The target was a DUF4143 domain-containing protein from Desulfonatronospira sp., and the sequence used may represent a single domain of it.

Target sequence: MYCAAARSSSPGPLQPSKKKRRPDSSFLFEGVIISELIKNGFDPERLKFWRTKNRQEVDLILNCDRGPVPVEIKYKSRLKEPDFHGLFKFRENYSQSQGLYLVNPYNNYSAKDVCLLSPFELDILNEFA

The binding site was largely hydrophobic. It comprised the helical residues Ser25, Leu28, Phe29, Gly31 and Val32, together with loop residues including Arg22, Pro23, Tyr75, Pro105, Tyr106, Pro119 and Phe120. The starting design was a minibinder of 63 residues.

Starting sequence: PTIDEILTPIEKFIMLIDIAFYHHVNFVDDGNKKEAIRMARYMVGYRDDLVRSIKQLIEKLEQ

The predicted pose of the binder on its target:
């Protein structure tokens, strides 16, 4: 049961040429994770992201005094090897990074050196708050 | 708040309930009662949040 678009059920659905863009499930999931971290005590000003000119990216970086913590966020039923490439590229660029994390709703894949977390295991990150 | 701004939390709570239920079923199937109960408690909390958000939506639509 993924992001159900709010149906316009008004008696006059007369908006043929104008369409509001709705966030997809991946965007909503990212928001859920960020909101939970803030609720857990993370300073919003320390929640960053990483993106390079070569389209390498990590959705979330926890800006921690001892070194950055890369956290990928993937709303997918099945993870594949490319889903981890951003984490590995971040580690190559930031030698003081503290671990590699990926948050996924189902936690059904194993990747060496990456800690896979469900939304209900985010307390593991609390040491970096 | 706009209607869309009220709908976003509603969508998030529905998503969280769905994910919690997925894990609950798996923990029940695995015999892990402690984790199955923990997932059920998440579902109750998100249900309460969802009801509050839906009441906000109703109030907005009545304006």
């Amino acid at each position: 049961m993924y992001c159900a678009a709010a149906r316009s059920s008004s008696p006059g659905p007369l908006q043929p040429s104008k369409k509001k863009r709705r966030p997809d499930s991946s965007f909503l999931f990212e928001g859920v994770i960020i909101s939970e971290l803030i609720k857990n005590g993370f300073d919003p000003e320390r929640l960053k992201f990483w993106r390079t000119k070569n389209r390498q990216e990590v959705d979330l970086i926890l800006n921690c005094d001892r070194g950055p913590v890369p956290v990928e966020i993937k709303y997918k039923s099945r993870l594949k090897e490319p889903d981890f490439h951003g984490l590995f590229k971040f580690r190559e660029n930031y030698s003081q990074s503290q671990g590699l994390y990926l948050v996924n709703p189902y936690n059904n894949y194993s990747a060496k050196d990456v800690c896979l977390l469900s939304p209900f295991e985010l307390d593991i990150l609390n040491e970096f708050a | 708040p706009t209607i869309d701004e009220i709908l976003t939390p509603i969508e998030k709570f529905i998503m969280l309930i769905d994910i919690a239920f997925y894990h609950h079923v798996n923990f029940v199937d695995d015999g892990n009662k402690k984790e199955a109960i923990r997932m059920a408690r998440y579902m109750v909390g998100y249900r309460d949040d969802l009801v509050r958000s839906i009441k906000q939506l109703i109030e907005k639509l009545e304006q």

Helix 1 of the binder supplied most of the interface. Its Glu11, Lys12 and Met15 met the target's helix, Leu16 and Ile19 lay between that helix and the loops, and Ala20, Tyr22 and His23 faced the loops. From helix 2, Arg38, Met39, Tyr42 and Tyr46 converged on target Phe120. Each mutant was built from and compared with the best design at that point, termed the template. All structures and binding effects described here came from computation rather than measurement.

## Mutant 1

Leu16Trp, Ile19Leu, His23Asn and Arg38Glu together produced a large predicted loss. All four original residues had contacted target Phe120, with binder His23 and Arg38 hydrogen bonding to the target backbone at Pro105 and Phe120, respectively. The mutant could not be placed reliably on the target. Crowding by tryptophan or the loss of arginine's hydrogen bond donors may have contributed, but the effects could not be separated.

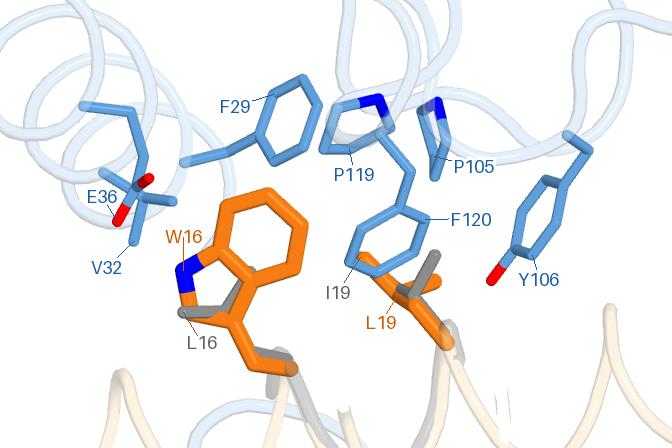
Ile19Leu and Leu16Trp (old side chains gray, new orange), overlaid on the template's pose, with target Phe29, Val32, Pro105 and Phe120 (blue). In every panel, a dashed line is a polar contact in that particular model; a bond that most other predictions lack is treated as absent in the text.

## Mutant 2

Asp18Glu left computed binding about the same, and the template was retained. The substitution lengthened an acidic side chain on helix 1 by one methylene group. Neither residue made a lasting contact with the target, consistent with the neutral result.

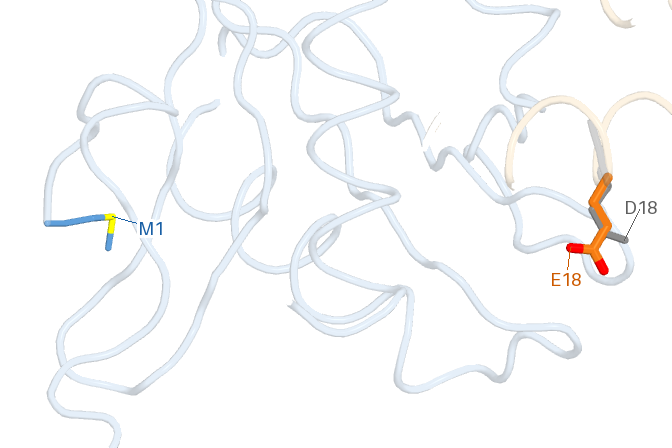
Asp18Glu, shown with target Met1.

## Mutant 3

Ile19Trp was computed to be unfavorable. The isoleucine had occupied a hydrophobic pocket formed by target Phe29, Pro105, Pro119 and Phe120, whereas the tryptophan mutant had no well-defined binding mode. Because tryptophan is also hydrophobic, the likely difficulty was the size and shape of its rigid indole ring.

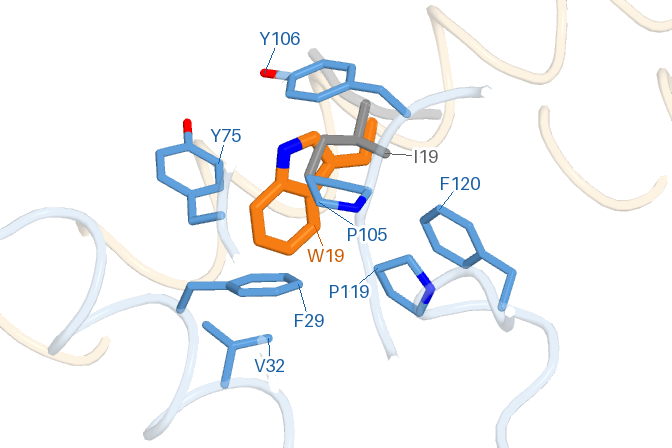
Ile19Trp, shown with target Phe29, Pro105, Pro119 and Phe120.

## Mutant 4

With Asp4Leu, Glu11Lys, Lys12Pro and Ile19Thr, computed binding went down. Binder Leu4 could not keep the salt bridge to target Arg22, and Thr19 retained the loop contacts but no longer reached target Phe29. Binder Lys11 still touched target Leu28, while Pro12 lay against Leu28 and Val32 instead of Gly31 and Val32. A new hydrogen bond joined binder Tyr46 to target Glu36. Poorer filling of the pocket and strain from a proline within helix 1 were both plausible causes, although neither was isolated.

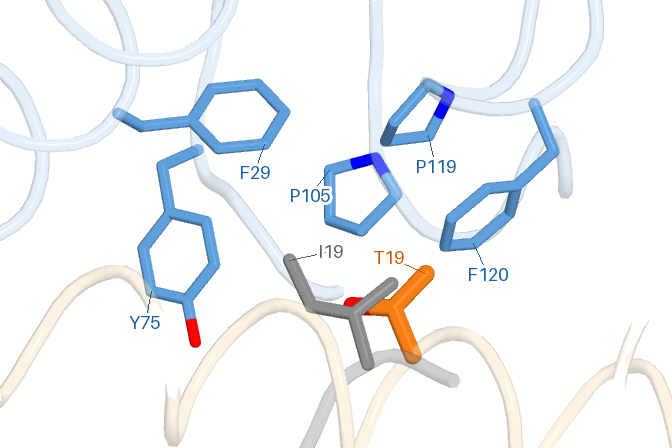
Ile19Thr, shown with target Phe29, Tyr75, Pro105, Pro119 and Phe120.

## Mutant 5

Ile14Val came out level with the template in the prediction and was not adopted. Although position 14 lay on helix 1, neither side chain engaged the target consistently, so removing a methyl group presumably left the interface undisturbed.

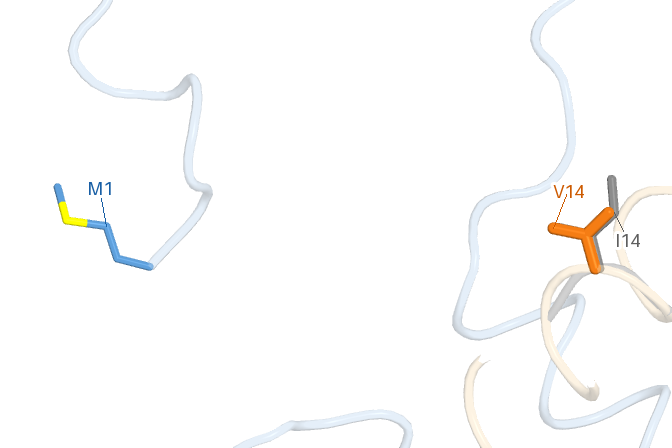
Ile14Val, shown with target Met1.

## Mutant 6

Glu11Ala was computed to be roughly neutral and was not kept. The glutamate had rested against target Leu28, which the shorter alanine only grazed, and the salt bridge between binder Asp4 and target Arg22 also disappeared. Both interactions therefore seemed to contribute little.

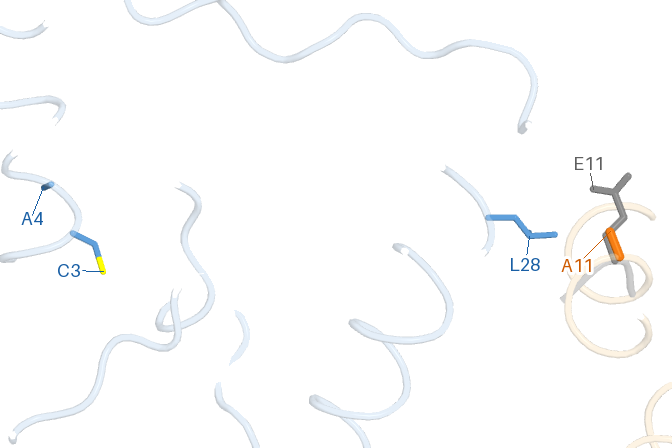
Glu11Ala, shown with target Cys3, Ala4 and Leu28.

## Mutant 7

The combination of Asp18Glu, Ile19Asp, His24Leu and Tyr42Leu came out far behind in the prediction. No dependable complex was obtained. Binder positions 18 and 24 had made no stable target contact, and Asp18Glu alone had been neutral. The more likely causes were the carboxylate introduced at the hydrophobic position 19 and the removal of the Tyr42 ring, which had lain against target Phe120.

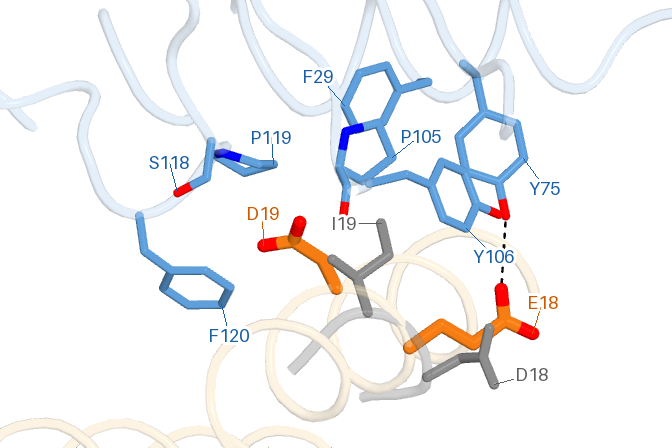
Ile19Asp and Asp18Glu, shown with target Phe29, Pro105, Tyr106, Pro119 and Phe120.

## Mutant 8

Asp4Arg gave neither a predicted gain nor a loss, so the template stood. The charge reversal replaced the salt bridge to target Arg22 with two positive charges in close proximity, while binder Lys12 gained a hydrogen bond to target Ser35. That bond may have compensated, or water may have screened the charges enough to make their pairing unimportant.

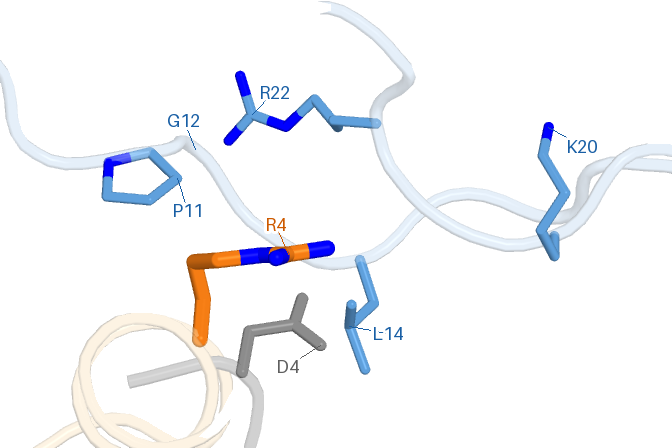
Asp4Arg, shown with target Leu14, Lys20 and Arg22.

## Mutant 9

Met15Asn sent computed binding sharply down. The methionine had extended from helix 1 to lie among target Ser25, Leu28, Phe29 and Tyr75, and without it the binder's position became uncertain. A long, flexible, nonpolar side chain can mould itself to such a surface. Asparagine was probably too short to fill the space, and its amide would be costly to remove from water.

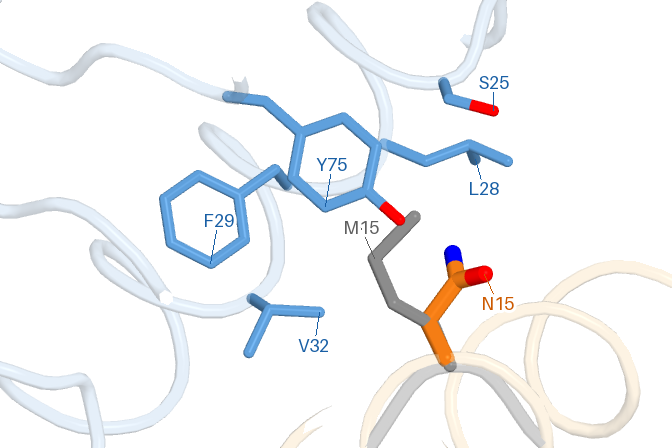
Met15Asn, shown with target Ser25, Leu28, Phe29, Val32 and Tyr75.

## Mutant 10

After Thr8Ile, computed binding was essentially unchanged, and the template remained in place. The threonine, early in helix 1, had only brushed target Leu28, and the isoleucine found no consistent partner. The contacts of binder Asp4 with target Arg22 and of binder Glu11 with target Leu28 were lost, again at no evident cost.

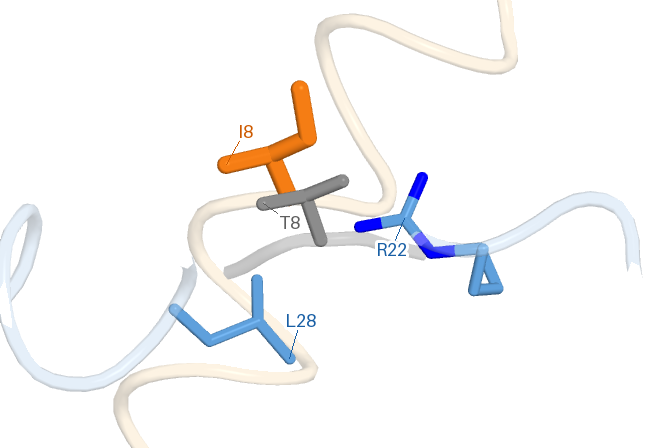
Thr8Ile, shown with target Arg22 and Leu28.

## Mutant 11

Glu11Gln, Asp18Asn, Ala20Pro and Arg38Glu were jointly computed to be highly unfavorable. Binder Ala20 had sat against target Phe120 and Arg38 had bonded to that residue's backbone, but the mutant's contacts could not be assigned. Proline could have distorted helix 1 in the middle of the interface, and glutamate cannot donate a hydrogen bond as arginine does. These seemed likelier causes than the two amide substitutions, though none of the four was tested alone.

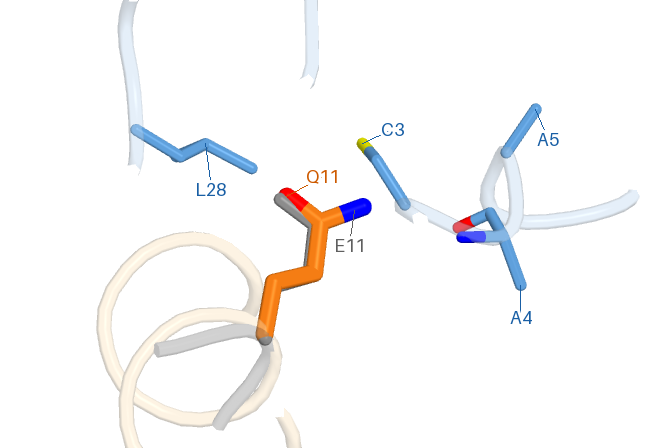
Glu11Gln, overlaid on the template's pose, with target Cys3, Ala4, Ala5 and Leu28.

## Mutant 12

Asp4Glu, Lys12Gln, Ile19Asp and Phe21Ser led to a large predicted loss. In the template, Asp4 had paired with target Arg22, Lys12 had lain over target Gly31 and Val32, and Phe21 had made no persistent contact. The mutant had no reliable bound arrangement. It shared Ile19Asp with mutant 7, which suggested that charge in the pocket was responsible but left the effects of the other substitutions unknown.

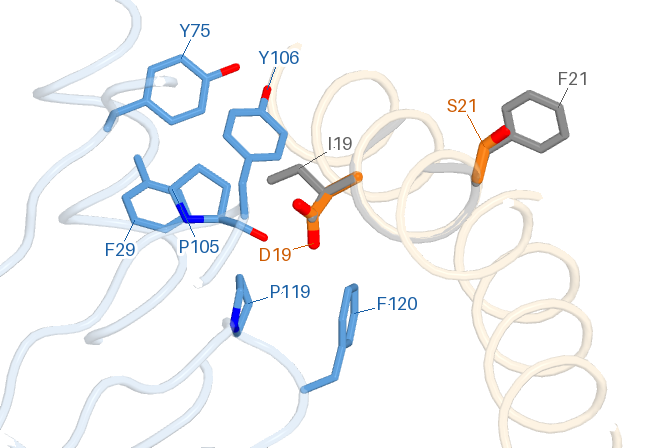
Ile19Asp and Phe21Ser, overlaid on the template's pose, with target Phe29, Pro105, Tyr106 and Phe120.

## Mutant 13

Ile19Glu on its own came out far behind in the prediction. The isoleucine's contacts with target Phe29, Pro105, Pro119 and Phe120 gave way to a poorly defined complex. These nonpolar rings offer little to replace the water around a carboxylate, which probably explained the result. It also supported the view that aspartate at this position had harmed mutants 7 and 12.

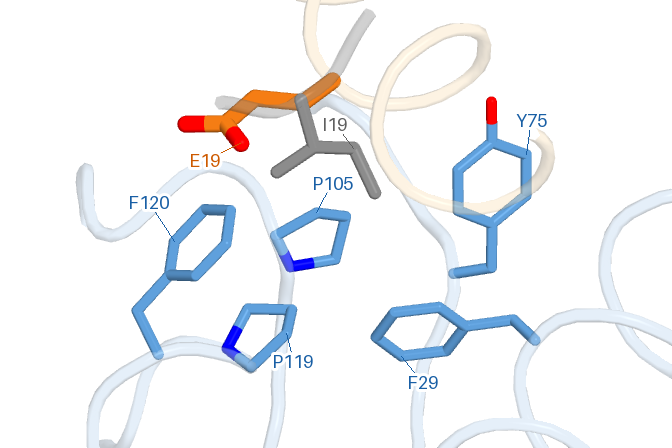
Ile19Glu, shown with target Phe29, Tyr75, Pro105, Pro119 and Phe120.

## Mutant 14

His23Arg made no appreciable difference to computed binding and was not carried forward. Arginine preserved the hydrogen bond to the backbone of target Pro105 and the contact with Phe120, but not the contact with Tyr106. Elsewhere, binder Lys12 and Tyr46 gained hydrogen bonds to target Ser35 and Glu36, respectively, while Tyr46 left target Phe120 and the salt bridge from binder Asp4 was lost. Keeping the backbone hydrogen bond may have allowed so different a side chain to be tolerated.

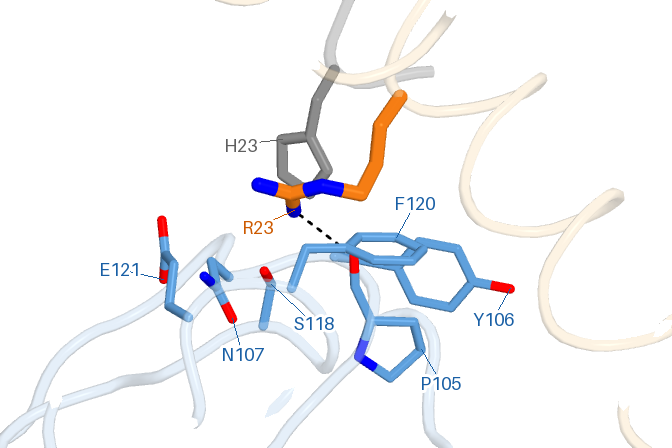
His23Arg, shown with target Pro105, Tyr106, Ser118 and Phe120.

## Mutant 15

With Lys12Gln alone, computed binding went up. Lysine had lain across target Gly31 and Val32. Glutamine kept the Val32 contact, settled against target Leu28 and formed a hydrogen bond to its backbone. A neutral amide probably suited this mostly nonpolar stretch of helix better than a charged amine, particularly with a backbone partner within reach. In mutant 12, any such benefit had apparently been masked by the accompanying substitutions. The Lys12Gln mutant became the template.

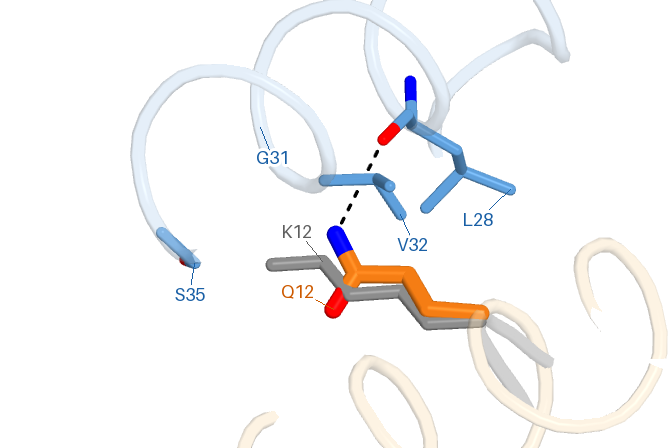
Lys12Gln, shown with target Leu28, Gly31, Val32 and Ser35.

## Mutant 16

Adding Glu5Asp, Thr8Ile, Ala40Lys and Glu62Ser produced a predicted gain, and all four were carried into the template. Binder Thr8 had made only glancing contact with target Arg22 and Leu28, whereas Ile8 rested on the nonpolar ring of target Pro23. Position 5 on helix 1 and positions 40 and 62 on helix 2 had no sustained target contact before or after. The new hydrophobic contact may have helped, but Thr8Ile alone had been neutral in the starting design, so the gain could not be assigned to it.

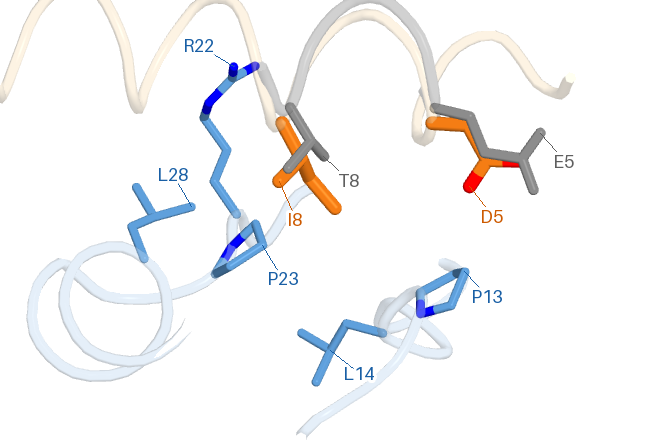
Thr8Ile and Glu5Asp, shown with target Arg22, Pro23 and Leu28.

## Mutant 17

When Leu7Gln, Leu16Val, His23Val and Tyr46Leu were introduced, computed binding went down steeply. Binder Leu7 had not engaged the target, but Leu16, His23 and Tyr46 had all bordered target Phe120. The mutant's placement was too uncertain to interpret. Smaller side chains may have loosened the enclosure of that ring, and a valine side chain at position 23 could not hydrogen bond to target Pro105.

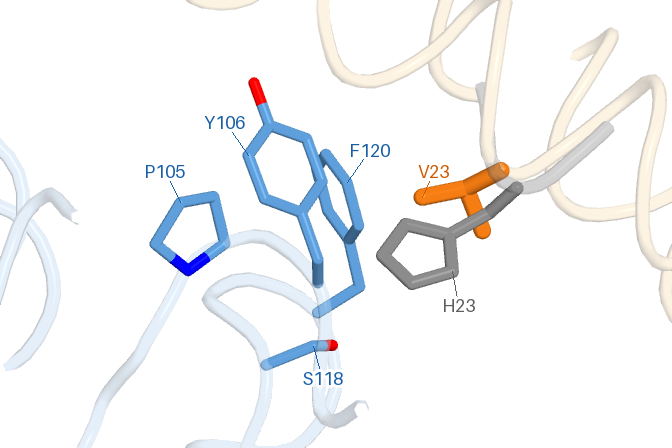
His23Val, overlaid on the template's pose, with target Pro105, Tyr106, Ser118 and Phe120.

## Mutant 18

The set Gln12Asn, Met15Leu, Asp18Asn and Ile19Thr was computed to be strongly unfavorable. No trustworthy binding mode emerged. Binder Asp18 had only skimmed target Tyr106, but the other three positions had covered target Leu28, Phe29 and Val32. Asparagine may have fallen short of the backbone that glutamine reached, leucine lacked methionine's reach, and threonine was smaller and more polar than isoleucine. Several modest mismatches could thus have accumulated.

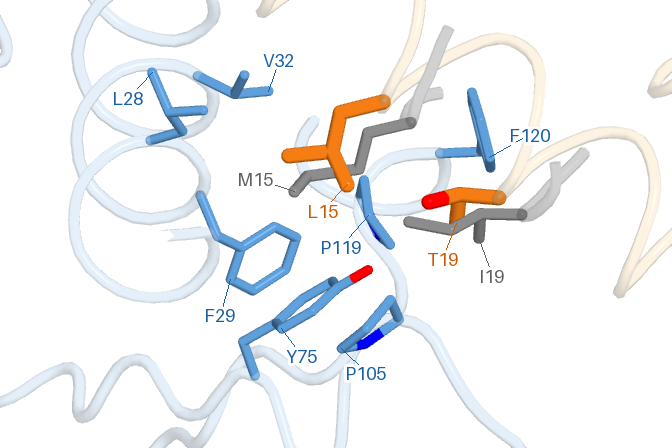
Ile19Thr and Met15Leu, shown with target Leu28, Phe29, Tyr75, Pro105 and Phe120.

## Mutant 19

Glu11Met, Gln12Ile, Met15Val and Arg38Leu resulted in a large predicted loss. In this template, Glu11 had formed a salt bridge with target Arg22, while Gln12 and Arg38 had bonded to the target backbone at Leu28 and Phe120. The mutant could not be positioned with confidence. Its nonpolar side chains could make none of these bonds, and valine was probably too short to replace Met15, although the share of each substitution remained unresolved.

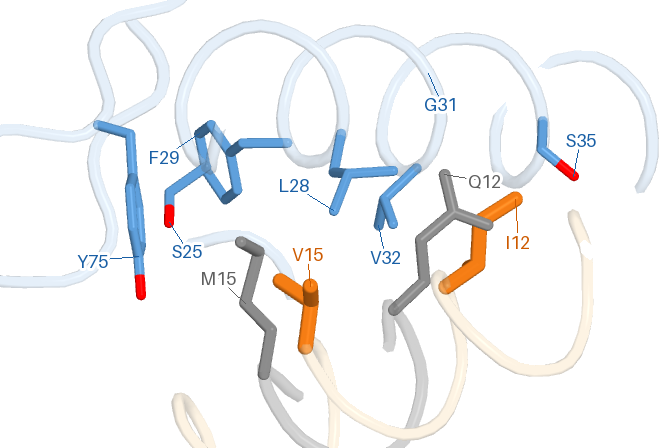
Gln12Ile and Met15Val, shown with target Ser25, Leu28, Phe29, Val32 and Tyr75.

## The final design and the preferences of the site

The best design overall was mutant 16, which carried Glu5Asp, Thr8Ile, Lys12Gln, Ala40Lys and Glu62Ser. It came out far ahead of the starting design in the prediction, and its interface was modelled with confidence.

Final sequence: PTIDDILIPIEQFIMLIDIAFYHHVNFVDDGNKKEAIRMKRYMVGYRDDLVRSIKQLIEKLSQ

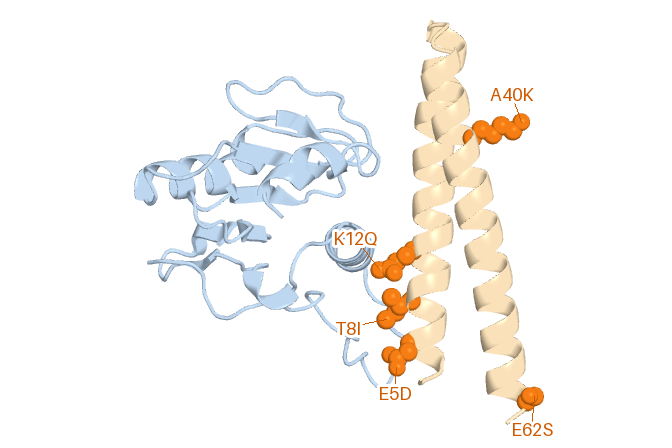
The final complex, with the target in pale blue, the binder in pale orange and the side chains that differ from the start as orange spheres.

The predictions favored a binder with a closely fitted hydrophobic face on helix 1. The clearest evidence concerned position 15, where a long nonpolar methionine met target Leu28, Phe29 and Tyr75, and position 19, where a medium-sized isoleucine filled the adjacent pocket. Binder Leu16, Ala20, Met39, Tyr42 and Tyr46 provided nonpolar and aromatic surroundings for target Phe120, although none was varied alone.

Around this core, the predictions favored side chains able to hydrogen bond to the target backbone: glutamine at position 12, histidine or arginine at 23 and, judging only from combined mutants, arginine at 38. Isoleucine at position 8 was compatible with a gain, while positions 4, 11, 14 and 18 tolerated the single substitutions tried. The predictions argued against an acidic or very bulky residue at 19, a short polar residue at 15 and, less conclusively, proline at 12 or 20 and smaller side chains around target Phe120.